A site made mostly of β-strands poses a mixed chemical problem: a binder has to cover nonpolar side chains while satisfying any backbone groups that it cuts off from water. Here the site belongs to an ATP/GTP-binding protein from Propionibacteriales, and the binder is a helical minibinder of 93 residues.

Target sequence: MRTLVAQLKVPQPEIHVGPDPSVNEWNMAVVGLPLWLWTDAPRERNTSASGGGITIDINARLDSIAYDMGDGNQVVCADWTPRPTQVSPVDAPSPTCGYTYQRPSLPRGDYTVTATARWTAHWSALGYSGSVPLSSTASRDLPVGELQAVVRR

Starting binder sequence: NPELTEEMRNLIKSHIMEQLGEGVNVDKISVPEAQDKLQEQQAFAKSFREEVDRKNSPESWRQVARDLEEFAREFKGRVRAAEERERERERRQ

Computed backbone of the complex, before any changes:
Amino acid sequence: MRTLVAQLKVPQPEIHVGPDPSVNEWNMAVVGLPLWLWTDAPRERNTSASGGGITIDINARLDSIAYDMGDGNQVVCADWTPRPTQVSPVDAPSPTCGYTYQRPSLPRGDYTVTATARWTAHWSALGYSGSVPLSSTASRDLPVGELQAVVRR
Amino acid sequence: NPELTEEMRNLIKSHIMEQLGEGVNVDKISVPEAQDKLQEQQAFAKSFREEVDRKNSPESWRQVARDLEEFAREFKGRVRAAEERERERERRQ
């Protein structure tokens, strides 16, 4: 009787940006303010199965994420750090993975940010083996603007 | 290099195909997700074929390589159909 084993699947890299437009005071990413980029996707996925006196193993590791920032520029990160809720100074750049926009997308629209996760999977059985480059992608829209004079009410 | 028994072939084939989306209904996932799965299947089939060829392997190994290649080819047809349905839906809206 065969029990379902957890599947190896290279997950799409959900894109996190800080300061996040959905919660920041400007409702946008700000030109000139360093953004932090990260994902919660796992860094490793491993599976194996045994039967008939043999084992087959498949192991995958996340090597990097390439970000197309939607403005013609790309950032490639081998590591990343979630942005803390409080950062001092507020414009501290990410220690690992960040980007600073130089031009707004607003009022015209949003930039589309596309992340491509690059994985290497290694398989083996009975002395046979190989390495397979794998990738997955995700996108999000990101409003980017310049700070305006504060209107007092 | 040893011949694989039927049990060994089925174990290797089934484990790989399960990791690569055997039984996935392409109409229940996004087109980008389906495209990612297809790319994984093709890369894996290529890697497996290359190792089988490099080792000048017995027929039992070559059968697994063929099965993985056929799995990817059949899935590709389904992905291409899903891509066309999505383009058609977008044109209507």
């Amino acid at each position: 009787m065969r029990t379902l084993v957890a599947q190896l699947k290279v997950p799409q890299p959900e894109i996190h940006v800080g300061p996040d437009p959905s919660v920041n005071e400007w409702n946008m990413a700000v030109v000139g303010l360093p953004l932090w980029l990260w994902t919660d996707a796992p860094r490793e996925r491993n599976t194996s199965a045994s039967g008939g006196g043999i084992t087959i193993d498949i192991n995958a590791r996340l090597d990097s994420i390439a970000y197309d920032m939607g403005d013609g520029n790309q950032v490639v990160c081998a590591d990343w750090t979630p942005r803390p809720t409080q950062v001092s100074p507020v414009d501290a750049p990410s220690p690992t993975c960040g980007y600073t926009y130089q031009r707004p997308s607003l009022p015209r629209g949003d930039y589309t940010v596309t992340a491509t996760a690059r994985w290497t999977a290694h398989w083996s059985a009975l002395g046979y083996s190989g390495s397979v480059p794998l990738s997955s992608t995700a996108s999000r829209d990101l409003p980017v603007g310049e700070l305006q004079a504060v209107v007092r009410r | 290099n040893p011949e694989l028994t039927e049990e060994m072939r089925n174990l290797i084939k089934s484990h790989i195909m399960e990791q690569l989306g055997e039984g996935v209904n392409v109409d229940k996932i996004s087109v980008p997700e389906a495209q990612d799965k297809l790319q994984e299947q093709q890369a894996f089939a290529k890697s497996f074929r290359e190792e089988v060829d490099r080792k000048n392997s017995p027929e039992s190994w070559r059968q697994v390589a063929r099965d993985l290649e056929e799995f990817a080819r059949e899935f590709k047809g389904r992905v291409r159909a899903a891509e066309e349905r999505e383009r058609e839906r977008e044109r209507r809206q």

Every structure and binding effect described here is predicted by computation, not measured. Each mutant is made from and compared with the baseline, the best design so far, and all edits are in the binder.

## Gln19Met

In helix 1, Gln19 touches target Leu8 and Ile58 and hydrogen-bonds to the Leu8 backbone. Methionine here is predicted to be harmful. It lies against target Thr47, Ala49, Ile56 and Ile58 and bonds to Leu8 through its own backbone. Binder Glu7 and His15 each lose a contact, suggesting a less well seated helix.

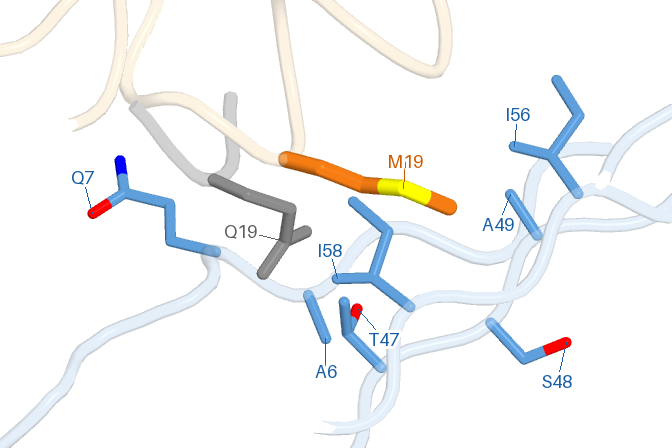
Gln19Met near target Thr47, Ile56 and Ile58, with the old side chain gray, the new one orange and target residues blue. The close-ups each come from a single predicted structure, whose polar contacts are dashed; the discussion ignores those that don't recur across predictions.

## Val52Pro

Proline replaces Val52 of helix 2, which only grazes target Tyr128. The modelled interaction gets much weaker, and the binder cannot be placed reliably. Proline lacks the amide hydrogen a helix needs, so the damage is probably to the fold.

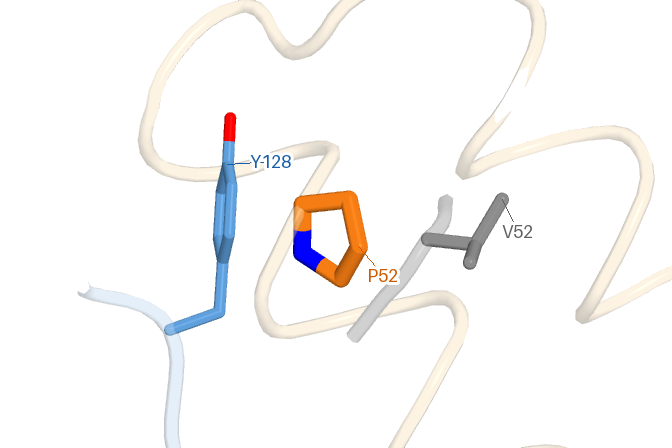
Val52Pro beside target Tyr128.

## Glu51His

Glu51, in helix 2, contacts target Trp123, Tyr128 and Ser129, hydrogen-bonding to the serine's backbone. Histidine is predicted to be very harmful. No dependable complex emerges, perhaps because a rigid ring fits this space poorly.

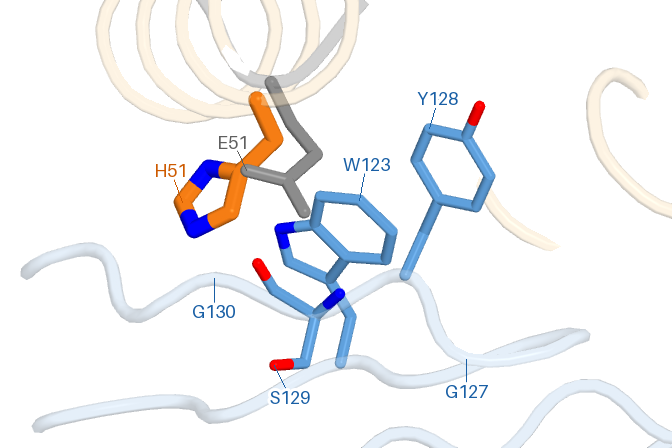
Glu51His with target Trp123, Tyr128 and Ser129.

## Met8Gln

Met8 of helix 1, which rests on target Ile54, becomes glutamine. The modelled interaction is essentially unchanged. Gln8 keeps that contact and hydrogen-bonds to the target Gly52 backbone, a gain possibly offset by the cost of dehydrating an amide. The baseline retains methionine.

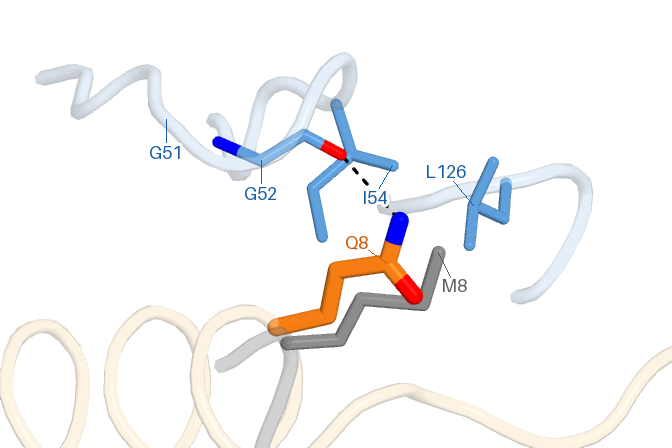
Met8Gln beside target Gly52 and Ile54.

## Ile12Tyr

Tyrosine replaces Ile12, which meets target Ile54 and Ile56 from helix 1. The predicted harm is large. No trustworthy arrangement is found, but a bulky, hydroxyl-bearing ring plausibly overcrowds this aliphatic cluster.

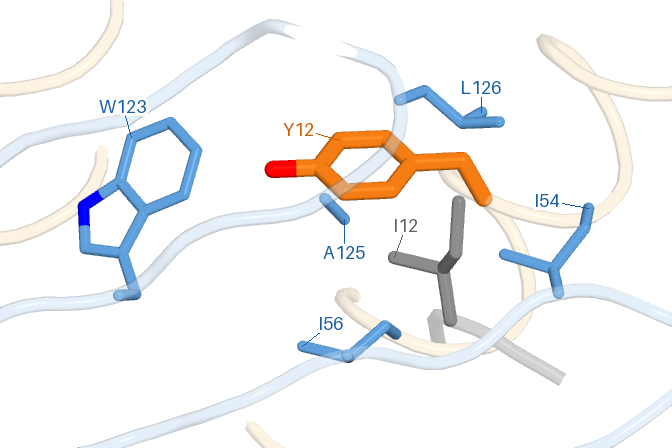
Ile12Tyr among target Ile54, Ile56 and Ala125.

## His15Gln

His15 of helix 1 hydrogen-bonds to target Thr47 and also covers Ser48, Ala49, Ile56 and Ile58. With glutamine, the modelled interaction gets weaker. Gln15 reaches only Ala49 and Ile56, and binder Glu7 parts from target Gly52. A flexible amide seems unable to replace the ring's broad face.

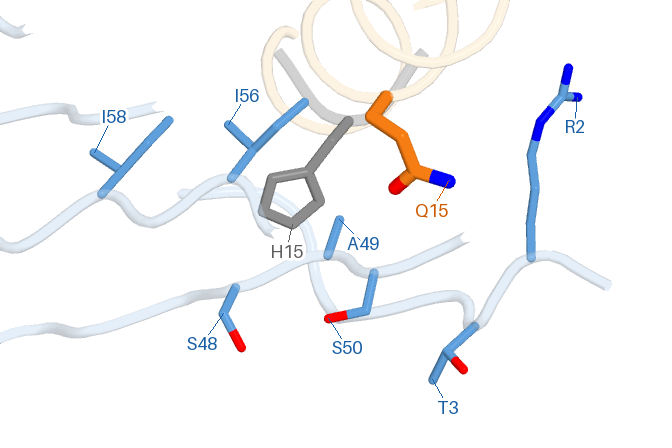
His15Gln near target Ala49, Ile56 and Ile58.

## Pro32Gln

Pro32, in helix 2, has no persistent contact with the target. The edit to glutamine is predicted to be helpful and enters the baseline. Gln32 touches target Thr137, while binder Glu33 now meets target Gln12. Both longer reach and release of proline's backbone constraint may contribute.

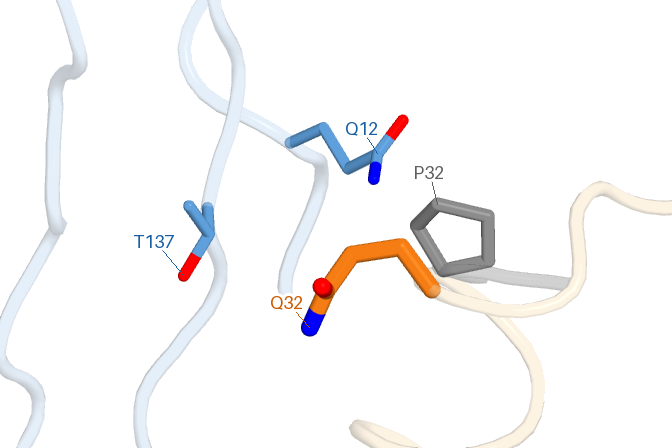
Pro32Gln with target Gln12 and Thr137.

## Ile16Trp

Tryptophan replaces Ile16, a helix 1 neighbour of target Ile56. The result is a weaker modelled interaction. Trp16 meets target Trp123 instead, and although helix 2 gains contacts, binder Ile12 loses target Ala125 and binder His15 loses target Ile58. The large indole probably displaces its neighbours.

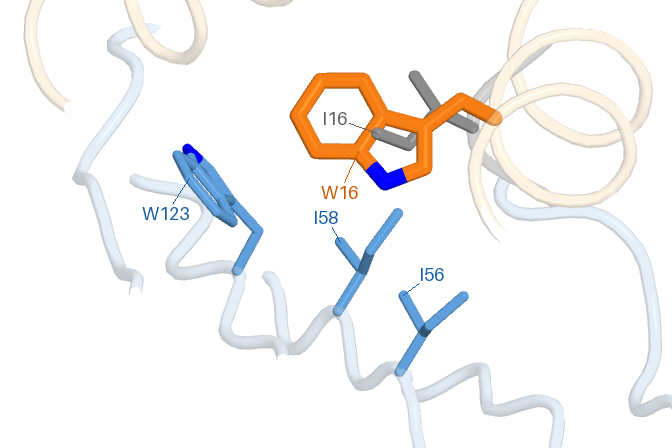
Ile16Trp among target Ile56, Ile58 and Trp123.

## Asp36Tyr

In the baseline, Asp36 of helix 2 hydrogen-bonds to the target Thr137 backbone. Substituting tyrosine is predicted to be harmful. The ring lies against target Arg118, which apparently does not repay the lost bond, and binder Glu33 leaves target Gln12.

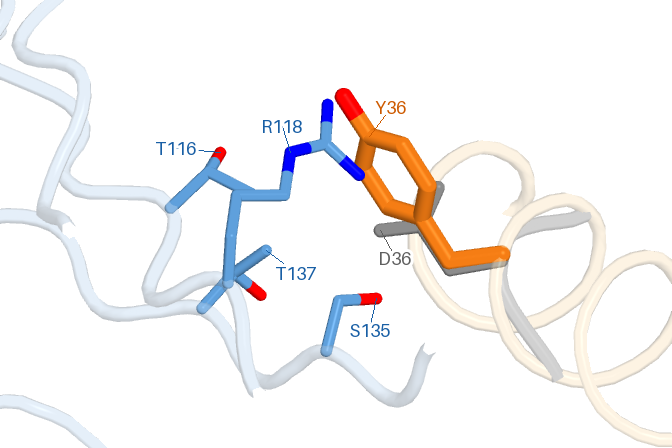
Asp36Tyr near target Arg118 and Thr137, with the old binder laid onto the new pose.

## Glu40Asn

Glu40 of helix 2, which touches target Leu134, becomes asparagine. The modelled interaction gets much stronger, and the edit joins Pro32Gln in the baseline. Asn40 keeps the contact and adds a hydrogen bond to the target Ser135 backbone. A short, neutral amide, able both to donate and to accept, probably suits the strand better than a carboxylate that is costly to dehydrate.

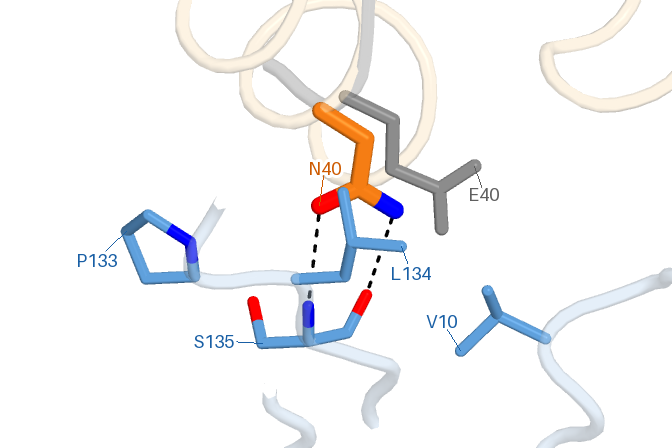
Glu40Asn beside target Leu134 and Ser135.

## His15Leu

Leucine replaces His15, the ring bonded to target Thr47 and spread over Ser48, Ala49, Ile56 and Ile58. This weakens the modelled interaction. Leu15 shifts toward target Ser50 and Ile54, abandoning Thr47, Ser48 and Ile58, and binder Glu7 loses its bond to target Gly52. Hydrophobicity alone appears insufficient here.

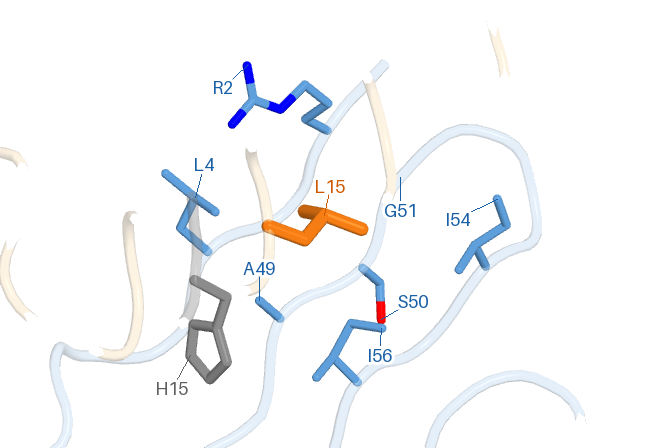
His15Leu near target Ala49, Ser50, Ile54 and Ile56.

## Phe44Glu

Phe44 projects from helix 2 onto target Ile58, Trp123 and Val132. Glutamate in its place is predicted to be severely harmful. The binder has no reliable placement, most likely because the edit removes an aromatic surface and presents a charge to a nonpolar patch.

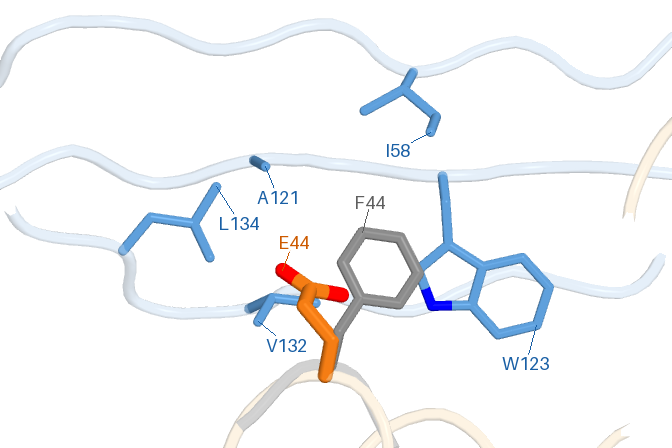
Phe44Glu laid onto the earlier design's pose, among target Ile58, Trp123 and Val132.

## Asn1Tyr

The binder's terminal Asn1, in contact with target Tyr128, becomes tyrosine. The edit is predicted to be harmless, without benefit, and is not kept. Tyr1 touches the same residue, and a mobile chain end may gain little from a ring.

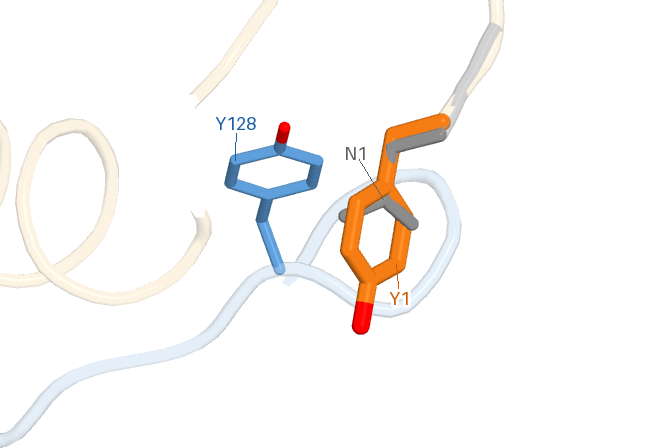
Asn1Tyr beside target Tyr128.

## Glu51Ser

Serine replaces Glu51, which spans target Trp123, Tyr128 and Ser129. Modelled binding holds about level, so the baseline stands. Ser51 gives up Tyr128 but retains Trp123 and the bond to the Ser129 backbone. Charge thus seems dispensable, which points to shape as histidine's problem.

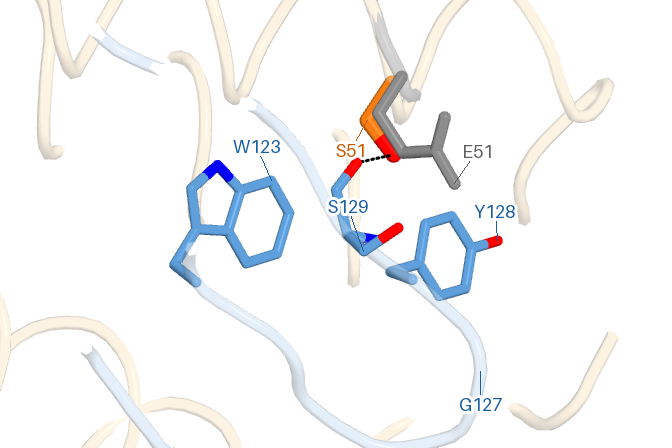
Glu51Ser with target Trp123, Tyr128 and Ser129.

## His15Tyr

This mutant puts tyrosine where His15 bonds to target Thr47 and covers the adjoining strand surface. The exchange is predicted to be neutral and is not adopted. Tyr15 preserves the bond and the contacts with target Ser48, Ala49, Ile56 and Ile58, presumably because it too is flat.

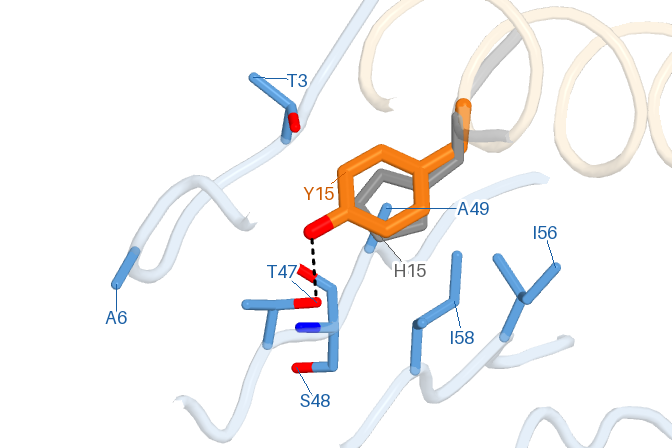
His15Tyr over target Thr47, Ala49, Ile56 and Ile58.

## His15Phe

Phenylalanine replaces His15 with a ring that cannot hydrogen-bond to target Thr47. The modelled interaction stays about as strong, and histidine remains in the baseline. Phe15 touches all of histidine's partners plus target Leu4. Across the edits here, aromatic shape appears to matter more than the hydrogen bond.

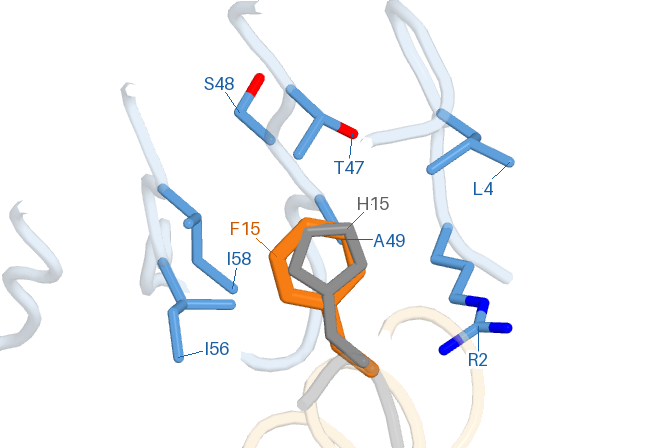
His15Phe with target Leu4, Thr47, Ile56 and Ile58.

## Leu11Met

Leu11 of helix 1 lies across target Ala49, Ser50, Gly51, Ile54 and Ile56. Methionine is predicted to be harmless but no better, and is not carried forward. It touches the same residues, as might be expected of a similarly sized nonpolar chain.

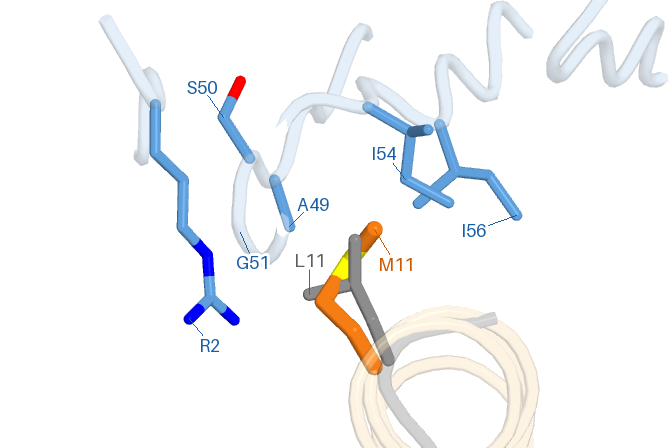
Leu11Met among target Ala49, Ile54 and Ile56.

## Ser57Gly

Glycine replaces Ser57, a binder loop residue hydrogen-bonded to target Tyr128. Predicted binding hardly changes, leaving the baseline as it is. Gly57 only brushes Tyr128, while binder Trp61 gains target Ala125. The lost bond may be worth little, or the new contact may compensate.

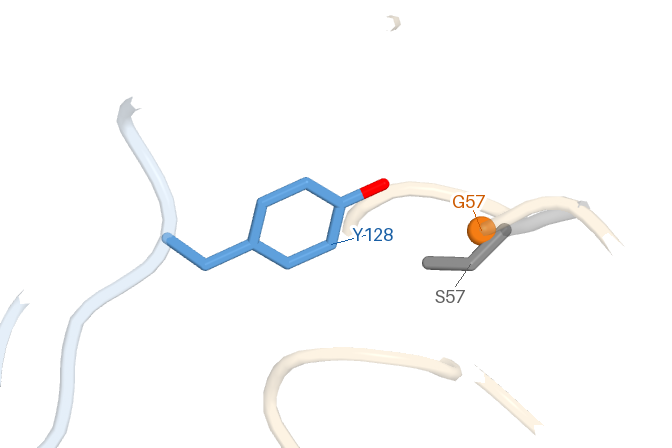
Ser57Gly beside target Tyr128.

## What the target asks of a binder

The best design overall is Pro32Gln/Glu40Asn, with a modelled interaction much stronger than that of the starting binder.

Final sequence: NPELTEEMRNLIKSHIMEQLGEGVNVDKISVQEAQDKLQNQQAFAKSFREEVDRKNSPESWRQVARDLEEFAREFKGRVRAAEERERERERRQ

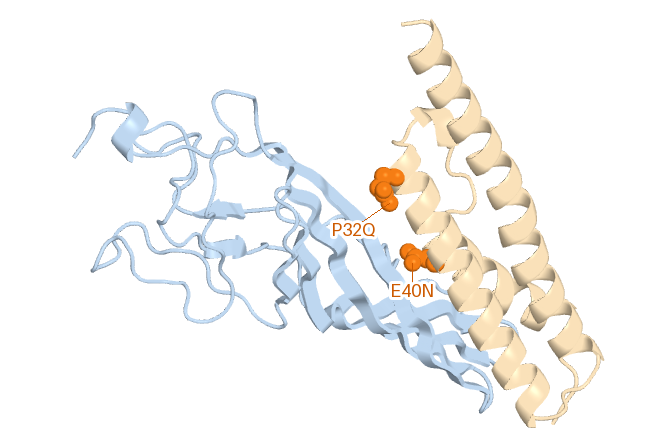
The whole final complex, with the target pale blue, the binder pale orange and the side chains changed by Pro32Gln/Glu40Asn as orange spheres.

The predictions favor a closely fitted, largely nonpolar core against target Ile54, Ile56, Ile58 and Trp123. On the binder, this means leucine or methionine at position 11, isoleucine at 12 and 16, an aromatic ring at 15 and phenylalanine at 44.

Beside that core, they favor polar helix 2 residues along the target strand from Leu134 to Thr137. Binder Asn40 and Asp36 hydrogen-bond to its backbone, and Gln32 extends the contact. Glutamine is also preferred to methionine at binder position 19, position 51 accepts glutamate or serine, and positions 1, 8 and 57 each tolerate the one alternative tried.

The predictions argue against large rings at binder positions 12, 16 and 36, loss of the ring at 15, a negative charge at 44, histidine at 51 and proline within helix 2.